Biochemist: A tyrosine on one of the target's strands faces the binder's helix. What are these proteins?

Structural biologist: The target is a DNA primase from Saccharicrinis fermentans, and the binder is a 79-residue minibinder. Every structure and binding effect here is predicted by computer, not measured.

Biochemist: The target sequence is: MCEVEFVAKSGKLISALGFKNDKGGYEMRNKFTKLSISPKTISTIPGESDSLNVFEGFMDYLSALTYYKVKQLDGTTIILNGVGQKKQLIEAVPNYDQVILFGDNDTTGVEFAEEVNNKHSNVLNMADEVYPKFKDFNVFLCKVIKDNDLPISHASN

The starting binder is: MSSASDNLLRVEIYDDPDEGLQIRIKPYPEDPQRRLNLAISFLKALIAELKKKDDDEETEKMIKAAQKALDKVEKEKNQ

In silico complex, binder last:
Amino acid sequence: MCEVEFVAKSGKLISALGFKNDKGGYEMRNKFTKLSISPKTISTIPGESDSLNVFEGFMDYLSALTYYKVKQLDGTTIILNGVGQKKQLIEAVPNYDQVILFGDNDTTGVEFAEEVNNKHSNVLNMADEVYPKFKDFNVFLCKVIKDNDLPISHASN
Amino acid sequence: MSSASDNLLRVEIYDDPDEGLQIRIKPYPEDPQRRLNLAISFLKALIAELKKKDDDEETEKMIKAAQKALDKVEKEKNQ
Repeated sequence: MCEVEFVAKSGKLISALGFKNDKGGYEMRNKFTKLSISPKTISTIPGESDSLNVFEGFMDYLSALTYYKVKQLDGTTIILNGVGQKKQLIEAVPNYDQVILFGDNDTTGVEFAEEVNNKHSNVLNMADEVYPKFKDFNVFLCKVIKDNDLPISHASN
Repeated sequence: MSSASDNLLRVEIYDDPDEGLQIRIKPYPEDPQRRLNLAISFLKALIAELKKKDDDEETEKMIKAAQKALDKVEKEKNQ
């Protein structure tokens, strides 16, 4: 993601990447701003395992796919897209064998993780495990790529 | 639903020396009306968000480019 936006194209004025939500709207992002195309809702990507992956935004989801070198995560993935469905999600987490959180390292993200931990005994907080010193996964991935230190890529070669 | 690529959309506004302002959407919607409506929705949302930013030269330049593209797409829809 971070490297693709830098690829210069003569004559290009504005570019944006979008991610479709469950009702046919989009979350859109470029280097200047982020915006939504209505209707606003979550994005759900069904998975085969009994795990739930939770992301705040689609850029962090795409960063996770890049970091782990996969096209899809095993569990069901929910991307919240800034809508007020966190409470509904917290009440649904007991339905999953494991909950994997890819939240931001701000007060809101920490509080959400605490609420999930209060409702589930098998929670993996990737903000603590992978990027504790970074705002979010995307910032962490960009740092890893810049340092040419992508643990999964370098392990394979 | 099988992969993240099924959800991805890329929109580009491009200034062609011969053709003028163009908007490119990938994946390309098969329905021409859906294509025009998506372009209009994107451009209106972009202009609204850019107007919330500080009045600097770069932001104003992008607003003007987006407005020109919007005018072009709306004219095409009305034809």

The first design changes the binder's asparagine 7 to glutamate, isoleucine 13 to tyrosine and leucine 21 to valine. How does it fare?

Structural biologist: It ranks much lower, with no reliable placement. In the starting design, binder Asn7 and Ile13 hydrogen-bond to the target's backbone at either end of a strand pairing, which these edits may disturb.

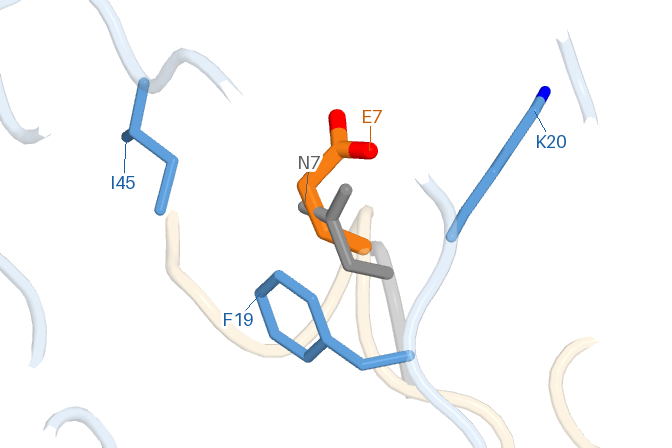
Asparagine 7 to glutamate near target Phe19, Lys20 and Ile45, with the old side chain gray, the new orange and target residues blue. Only one of the repeated predictions is pictured each time, with dashes for its possible hydrogen bonds; a bond that most other predictions lack is treated as absent in the text.

Biochemist: What about tyrosine 14 to arginine, leucine 46 to lysine and methionine 62 to leucine?

Structural biologist: Predicted binding is far worse, and the pose is uncertain. Binder Leu46 rests against target Ile14 and Leu35, an oily patch that may not suit lysine, though the other edits could contribute.

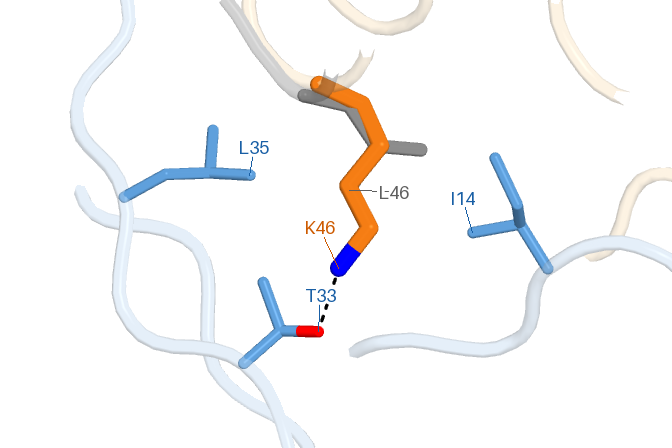
Leucine 46 to lysine near target Ile14, Thr33 and Leu35.

Biochemist: Methionine 1 to isoleucine, leucine 9 to glutamine and phenylalanine 42 to methionine?

Structural biologist: A much poorer predicted binder, without a dependable pose. Binder Leu9 and Phe42 both lie against target Met28, so adding polarity and removing the ring may spoil a shared hydrophobic cluster.

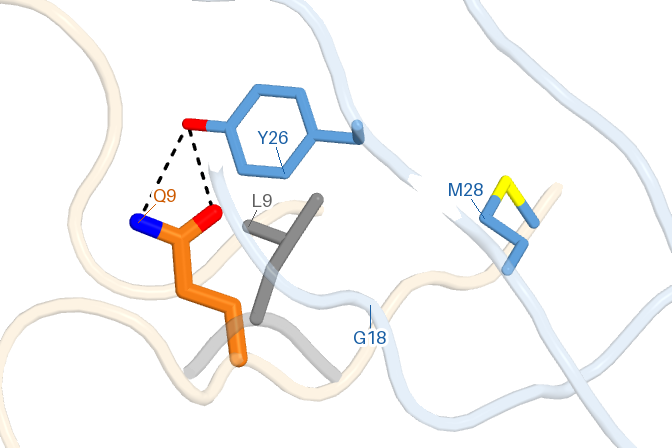
Leucine 9 to glutamine near target Gly18, Tyr26 and Met28.

Biochemist: And phenylalanine 42 to proline alone?

Structural biologist: That ranks far lower and cannot be placed confidently. The ring covers target Ala16, Met28, Leu35 and Ile37. Proline probably forfeits that packing and distorts the binder's first helix.

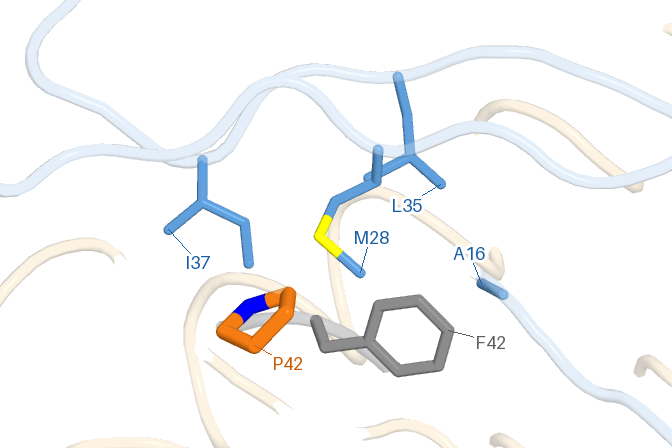
Phenylalanine 42 to proline, laid onto the earlier pose, near target Ala16, Met28, Leu35 and Ile37.

Biochemist: Serine 41 to methionine, glutamate 49 to serine and lysine 53 to tyrosine?

Structural biologist: It is predicted to bind worse. Binder Met41 reaches target Ile37, but Tyr53 loses the lysine's packing and hydrogen bond with target Phe32, and binder Phe42 leaves target Leu35. The losses apparently outweigh the gain.

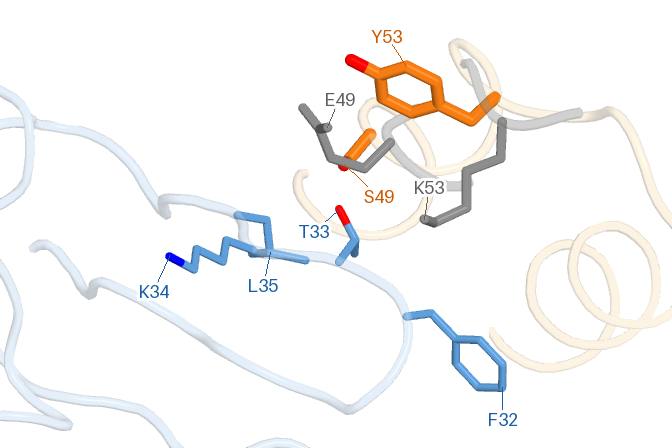
Glutamate 49 to serine and lysine 53 to tyrosine near target Phe32, Thr33, Lys34 and Leu35.

Biochemist: Leucine 8 to alanine, glutamate 12 to serine and methionine 62 to leucine?

Structural biologist: This ranks lower. On the binder's strand, Ala8 keeps target Phe19 but loses Leu17 and Leu62. On its second helix, position 62 releases target Ile14 and Phe32. Ser12's new hydrogen bond to target Ser15 seemingly cannot compensate.

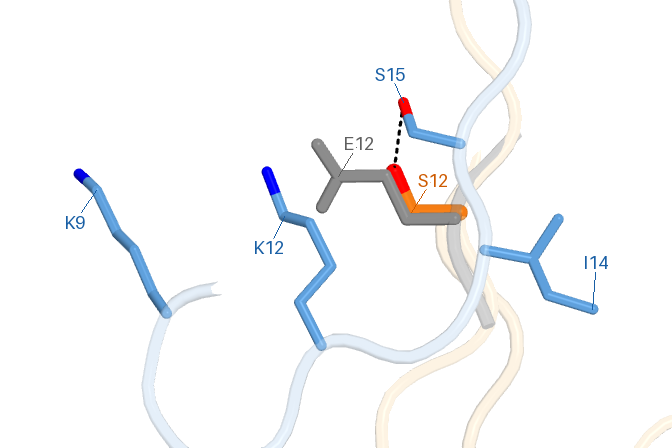
Glutamate 12 to serine near target Lys9, Lys12, Ile14 and Ser15.

Biochemist: Serine 41 to lysine, phenylalanine 42 to isoleucine and alanine 45 to glycine?

Structural biologist: A poorer predicted binder. Binder Lys41 gains target Ile37, but Ile42 keeps only that residue from the ring's broad footprint. Glycine may also loosen the helix.

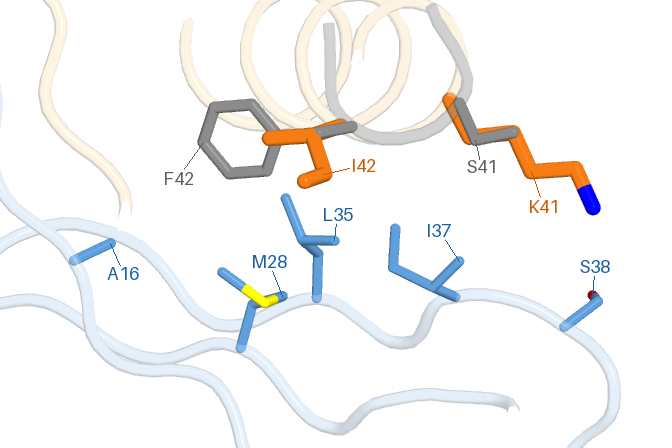
Phenylalanine 42 to isoleucine and serine 41 to lysine near target Ala16, Met28, Leu35, Ile37 and Ser38.

Biochemist: Serine 3 to threonine, asparagine 7 to tyrosine and lysine 72 to arginine?

Structural biologist: It ranks higher and becomes the current lead, carrying all three edits forward. Binder Tyr7 retains the backbone pairing with target Lys20, lies against Phe19, Lys20 and Ile45, and hydrogen-bonds to Thr44's backbone. A ring tipped with a hydroxyl plausibly suits that mixed surface. The other edits make little contact, though tyrosine's contribution is not isolated.

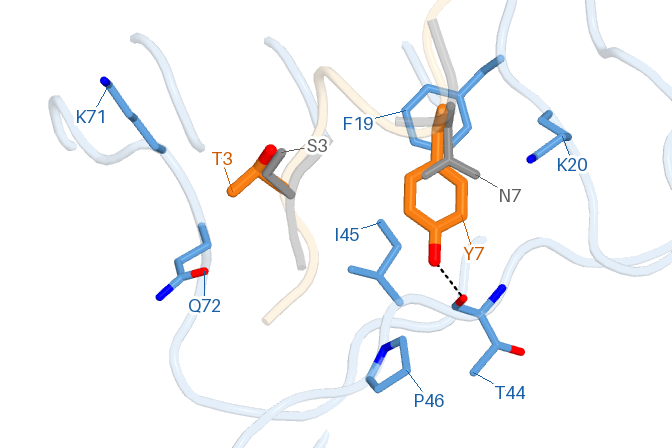
Asparagine 7 to tyrosine and serine 3 to threonine near target Phe19, Lys20, Thr44, Ile45, Pro46, Lys71 and Gln72.

Biochemist: From that lead, aspartate 6 to glutamate, arginine 10 to proline and alanine 66 to leucine?

Structural biologist: Predicted binding is much worse, with no trustworthy pose. All three original residues only graze the target, but proline, lacking a backbone NH, could disrupt the binder's pairing strand.

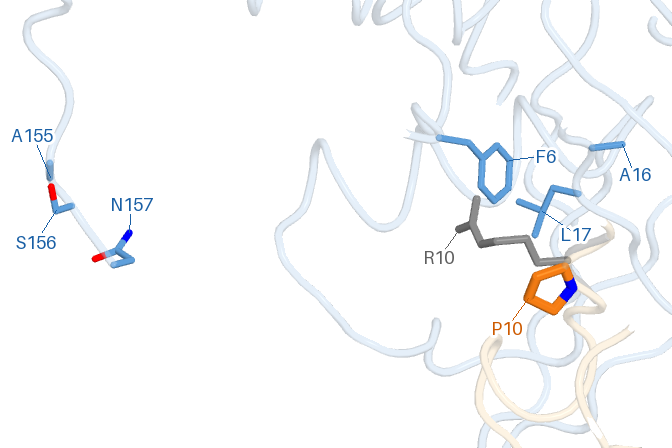
Arginine 10 to proline near target Phe6, Ala16, Leu17, Ala155, Ser156 and Asn157.

Biochemist: Methionine 1 to glutamine, tyrosine 14 to phenylalanine and glutamate 49 to aspartate?

Structural biologist: That design ranks lower. Binder position 1 loosens its hold on target Gln72, while Phe14 keeps target Lys12. The shorter Asp49 trades packing on target Leu35 for a hydrogen bond to Thr33, perhaps a poor exchange.

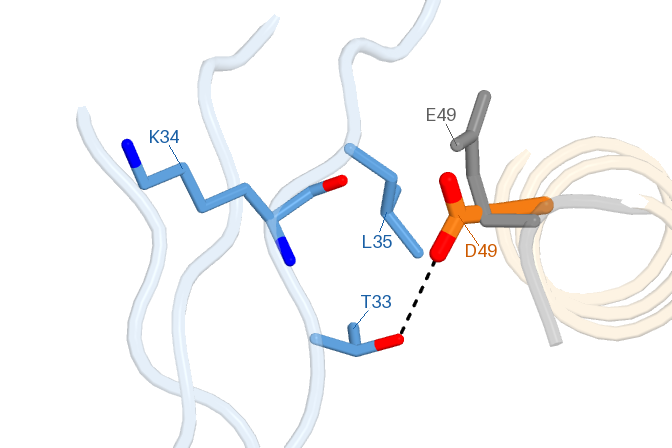
Glutamate 49 to aspartate near target Thr33, Lys34 and Leu35.

Biochemist: Threonine 3 to aspartate, tyrosine 14 to glutamine and serine 41 to tryptophan?

Structural biologist: It is a far poorer predicted binder. Binder position 14 moves from target Lys12 to Leu13, and the bulky Trp41 meets target Lys20. These contacts do not explain so large a drop.

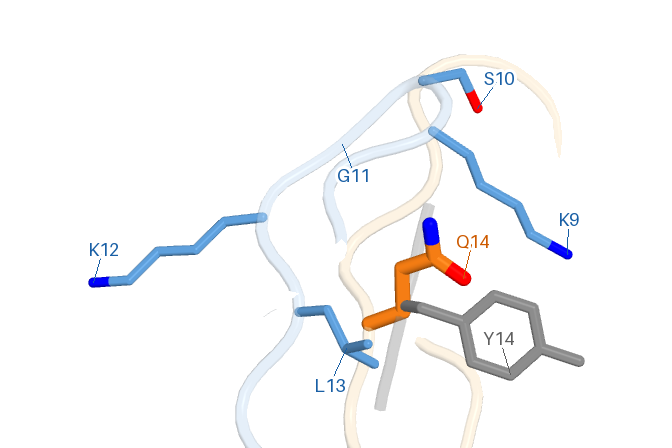
Tyrosine 14 to glutamine near target Lys9, Ser10, Gly11, Lys12 and Leu13.

Biochemist: Just leucine 38 to isoleucine?

Structural biologist: It is predicted to bind worse. Both side chains touch target Tyr26, so the contacts offer no clear reason. Isoleucine's branching near the backbone may suit the binder's helix less well.

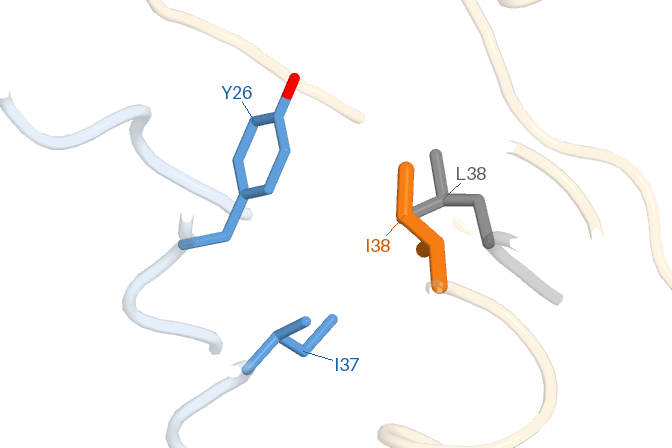
Leucine 38 to isoleucine near target Tyr26 and Ile37.

Biochemist: Arginine 10 to tryptophan, glutamate 12 to leucine and leucine 46 to arginine?

Structural biologist: This ranks lower. Binder Trp10 gains packing on target Leu17, and Leu12 on target Lys12 and Ser15. Binder Arg46 hydrogen-bonds to target Leu13's backbone but loses Leu35, again suggesting that charge is unwelcome here.

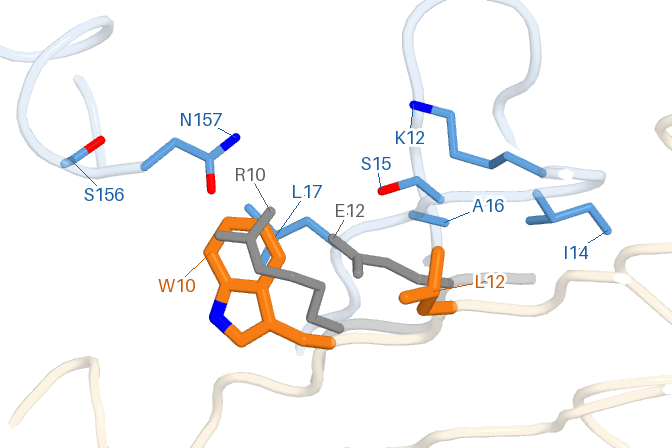
Arginine 10 to tryptophan and glutamate 12 to leucine near target Lys12, Ile14, Ser15, Ala16, Leu17, Ser156 and Asn157.

Biochemist: Leucine 9 to valine by itself?

Structural biologist: It is predicted to bind far better and is now the current lead. Binder Val9 keeps its backbone bond and packing with target Gly18 but gives up Tyr26 and Met28. Elsewhere, binder Ala4, Glu12 and Tyr28 gain target Tyr61, Leu13 and Leu17, respectively. Valine favors strands, and its smaller size may let the binder settle more snugly.

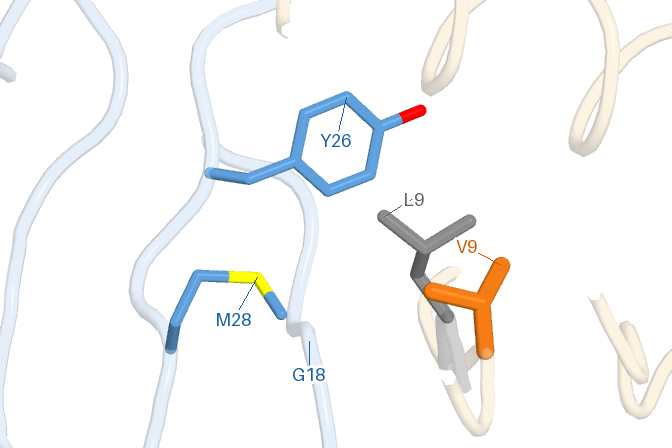
Leucine 9 to valine near target Gly18, Tyr26 and Met28.

Biochemist: Building on that, serine 2 to proline, glutamate 12 to threonine and serine 41 to aspartate?

Structural biologist: It ranks higher, and all three edits join the current lead. Binder Pro2 gains target Pro46, and Thr12, a good strand residue, stays against target Leu13. Binder Asp41 swaps serine's hydrogen bond to target Tyr26 for a salt bridge with Lys20. That charge match may help, but the credit cannot be divided.

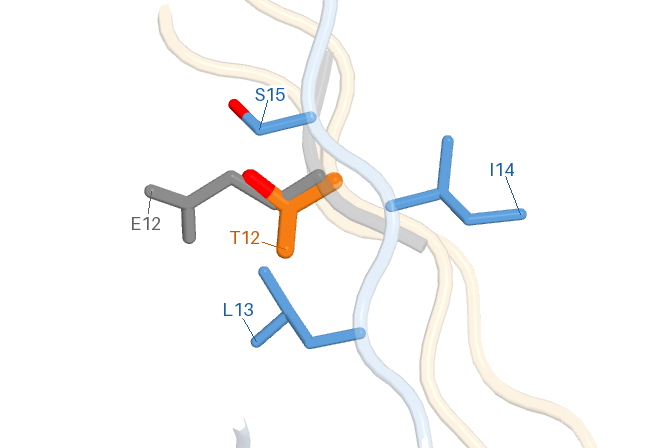
Glutamate 12 to threonine near target Leu13, Ile14 and Ser15.

Biochemist: Alanine 45 to tryptophan?

Structural biologist: It ranks much lower. Alanine sits against target Tyr26, whereas tryptophan reaches target Ile14, Thr33 and Leu35. The binder shifts, losing the salt bridge and its contact with target Tyr61. The ring seems too large for the original fit.

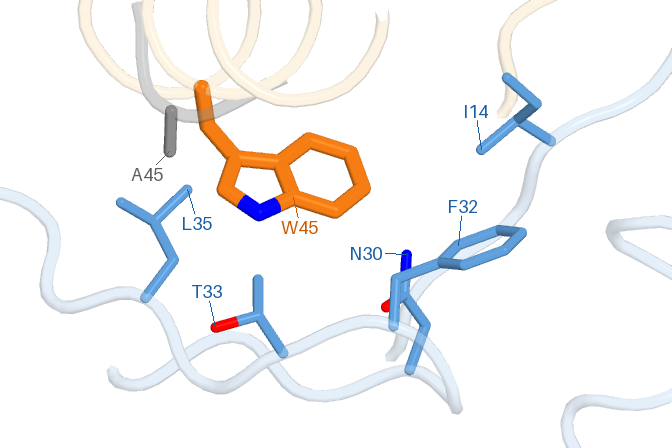
Alanine 45 to tryptophan, with the old binder laid onto the new pose, near target Ile14, Asn30, Phe32, Thr33 and Leu35.

Biochemist: Isoleucine 13 to histidine, phenylalanine 42 to alanine and leucine 46 to proline?

Structural biologist: A much worse predicted binder, with an unresolved pose. Binder Ile13 pairs with target Ile14, Phe42 covers target Tyr26, Met28 and Ile37, and Leu46 also meets Ile37. The edits probably strip hydrophobic packing and kink the helix.

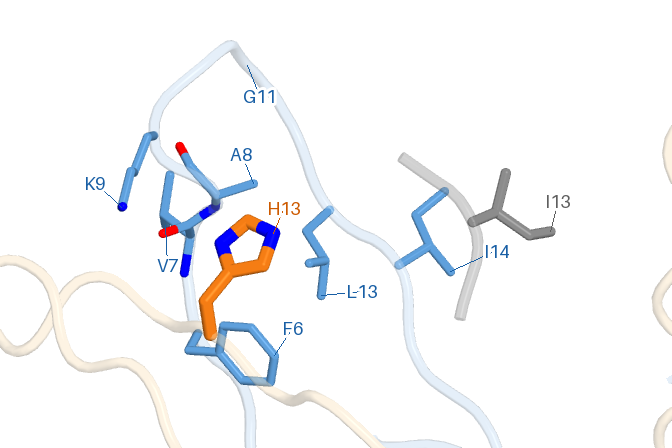
Isoleucine 13 to histidine, laid onto the earlier pose, near target Phe6, Val7, Ala8, Lys9, Gly11, Leu13 and Ile14.

Biochemist: Which design is best overall?

Structural biologist: The current lead, with Pro2, Thr3, Tyr7, Val9, Thr12, Asp41 and Arg72. It ranks far above the start, and its predicted interface is confident. Its sequence is: MPTASDYLVRVTIYDDPDEGLQIRIKPYPEDPQRRLNLAIDFLKALIAELKKKDDDEETEKMIKAAQKALDRVEKEKNQ

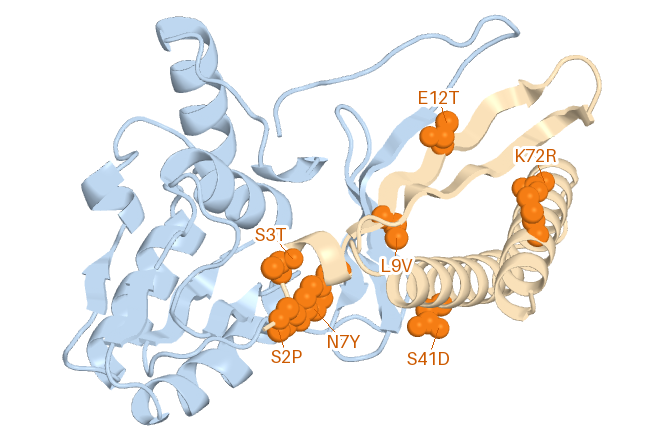
The final complex, with the target pale blue, the binder pale orange and side chains that differ from the start as orange spheres.

Biochemist: What does this target want from a binder?

Structural biologist: The predictions favor a strand whose backbone at binder positions 7, 9, 11 and 13 pairs with target Lys20, Gly18, Ala16 and Ile14. They most clearly favor compact valine at 9, with less direct support for tyrosine at 7 and leucine at 8.

On the binder's helix, they favor Leu38, aromatic Phe42, small Ala45 and hydrophobic Leu46 over the patch formed by target Tyr26, Met28 and Ile37, and possibly an acid at 41 facing target Lys20. They disfavor proline within the strand or helix, bulk at 45, isoleucine at 38 and, judging from combined edits, positive charge at 46.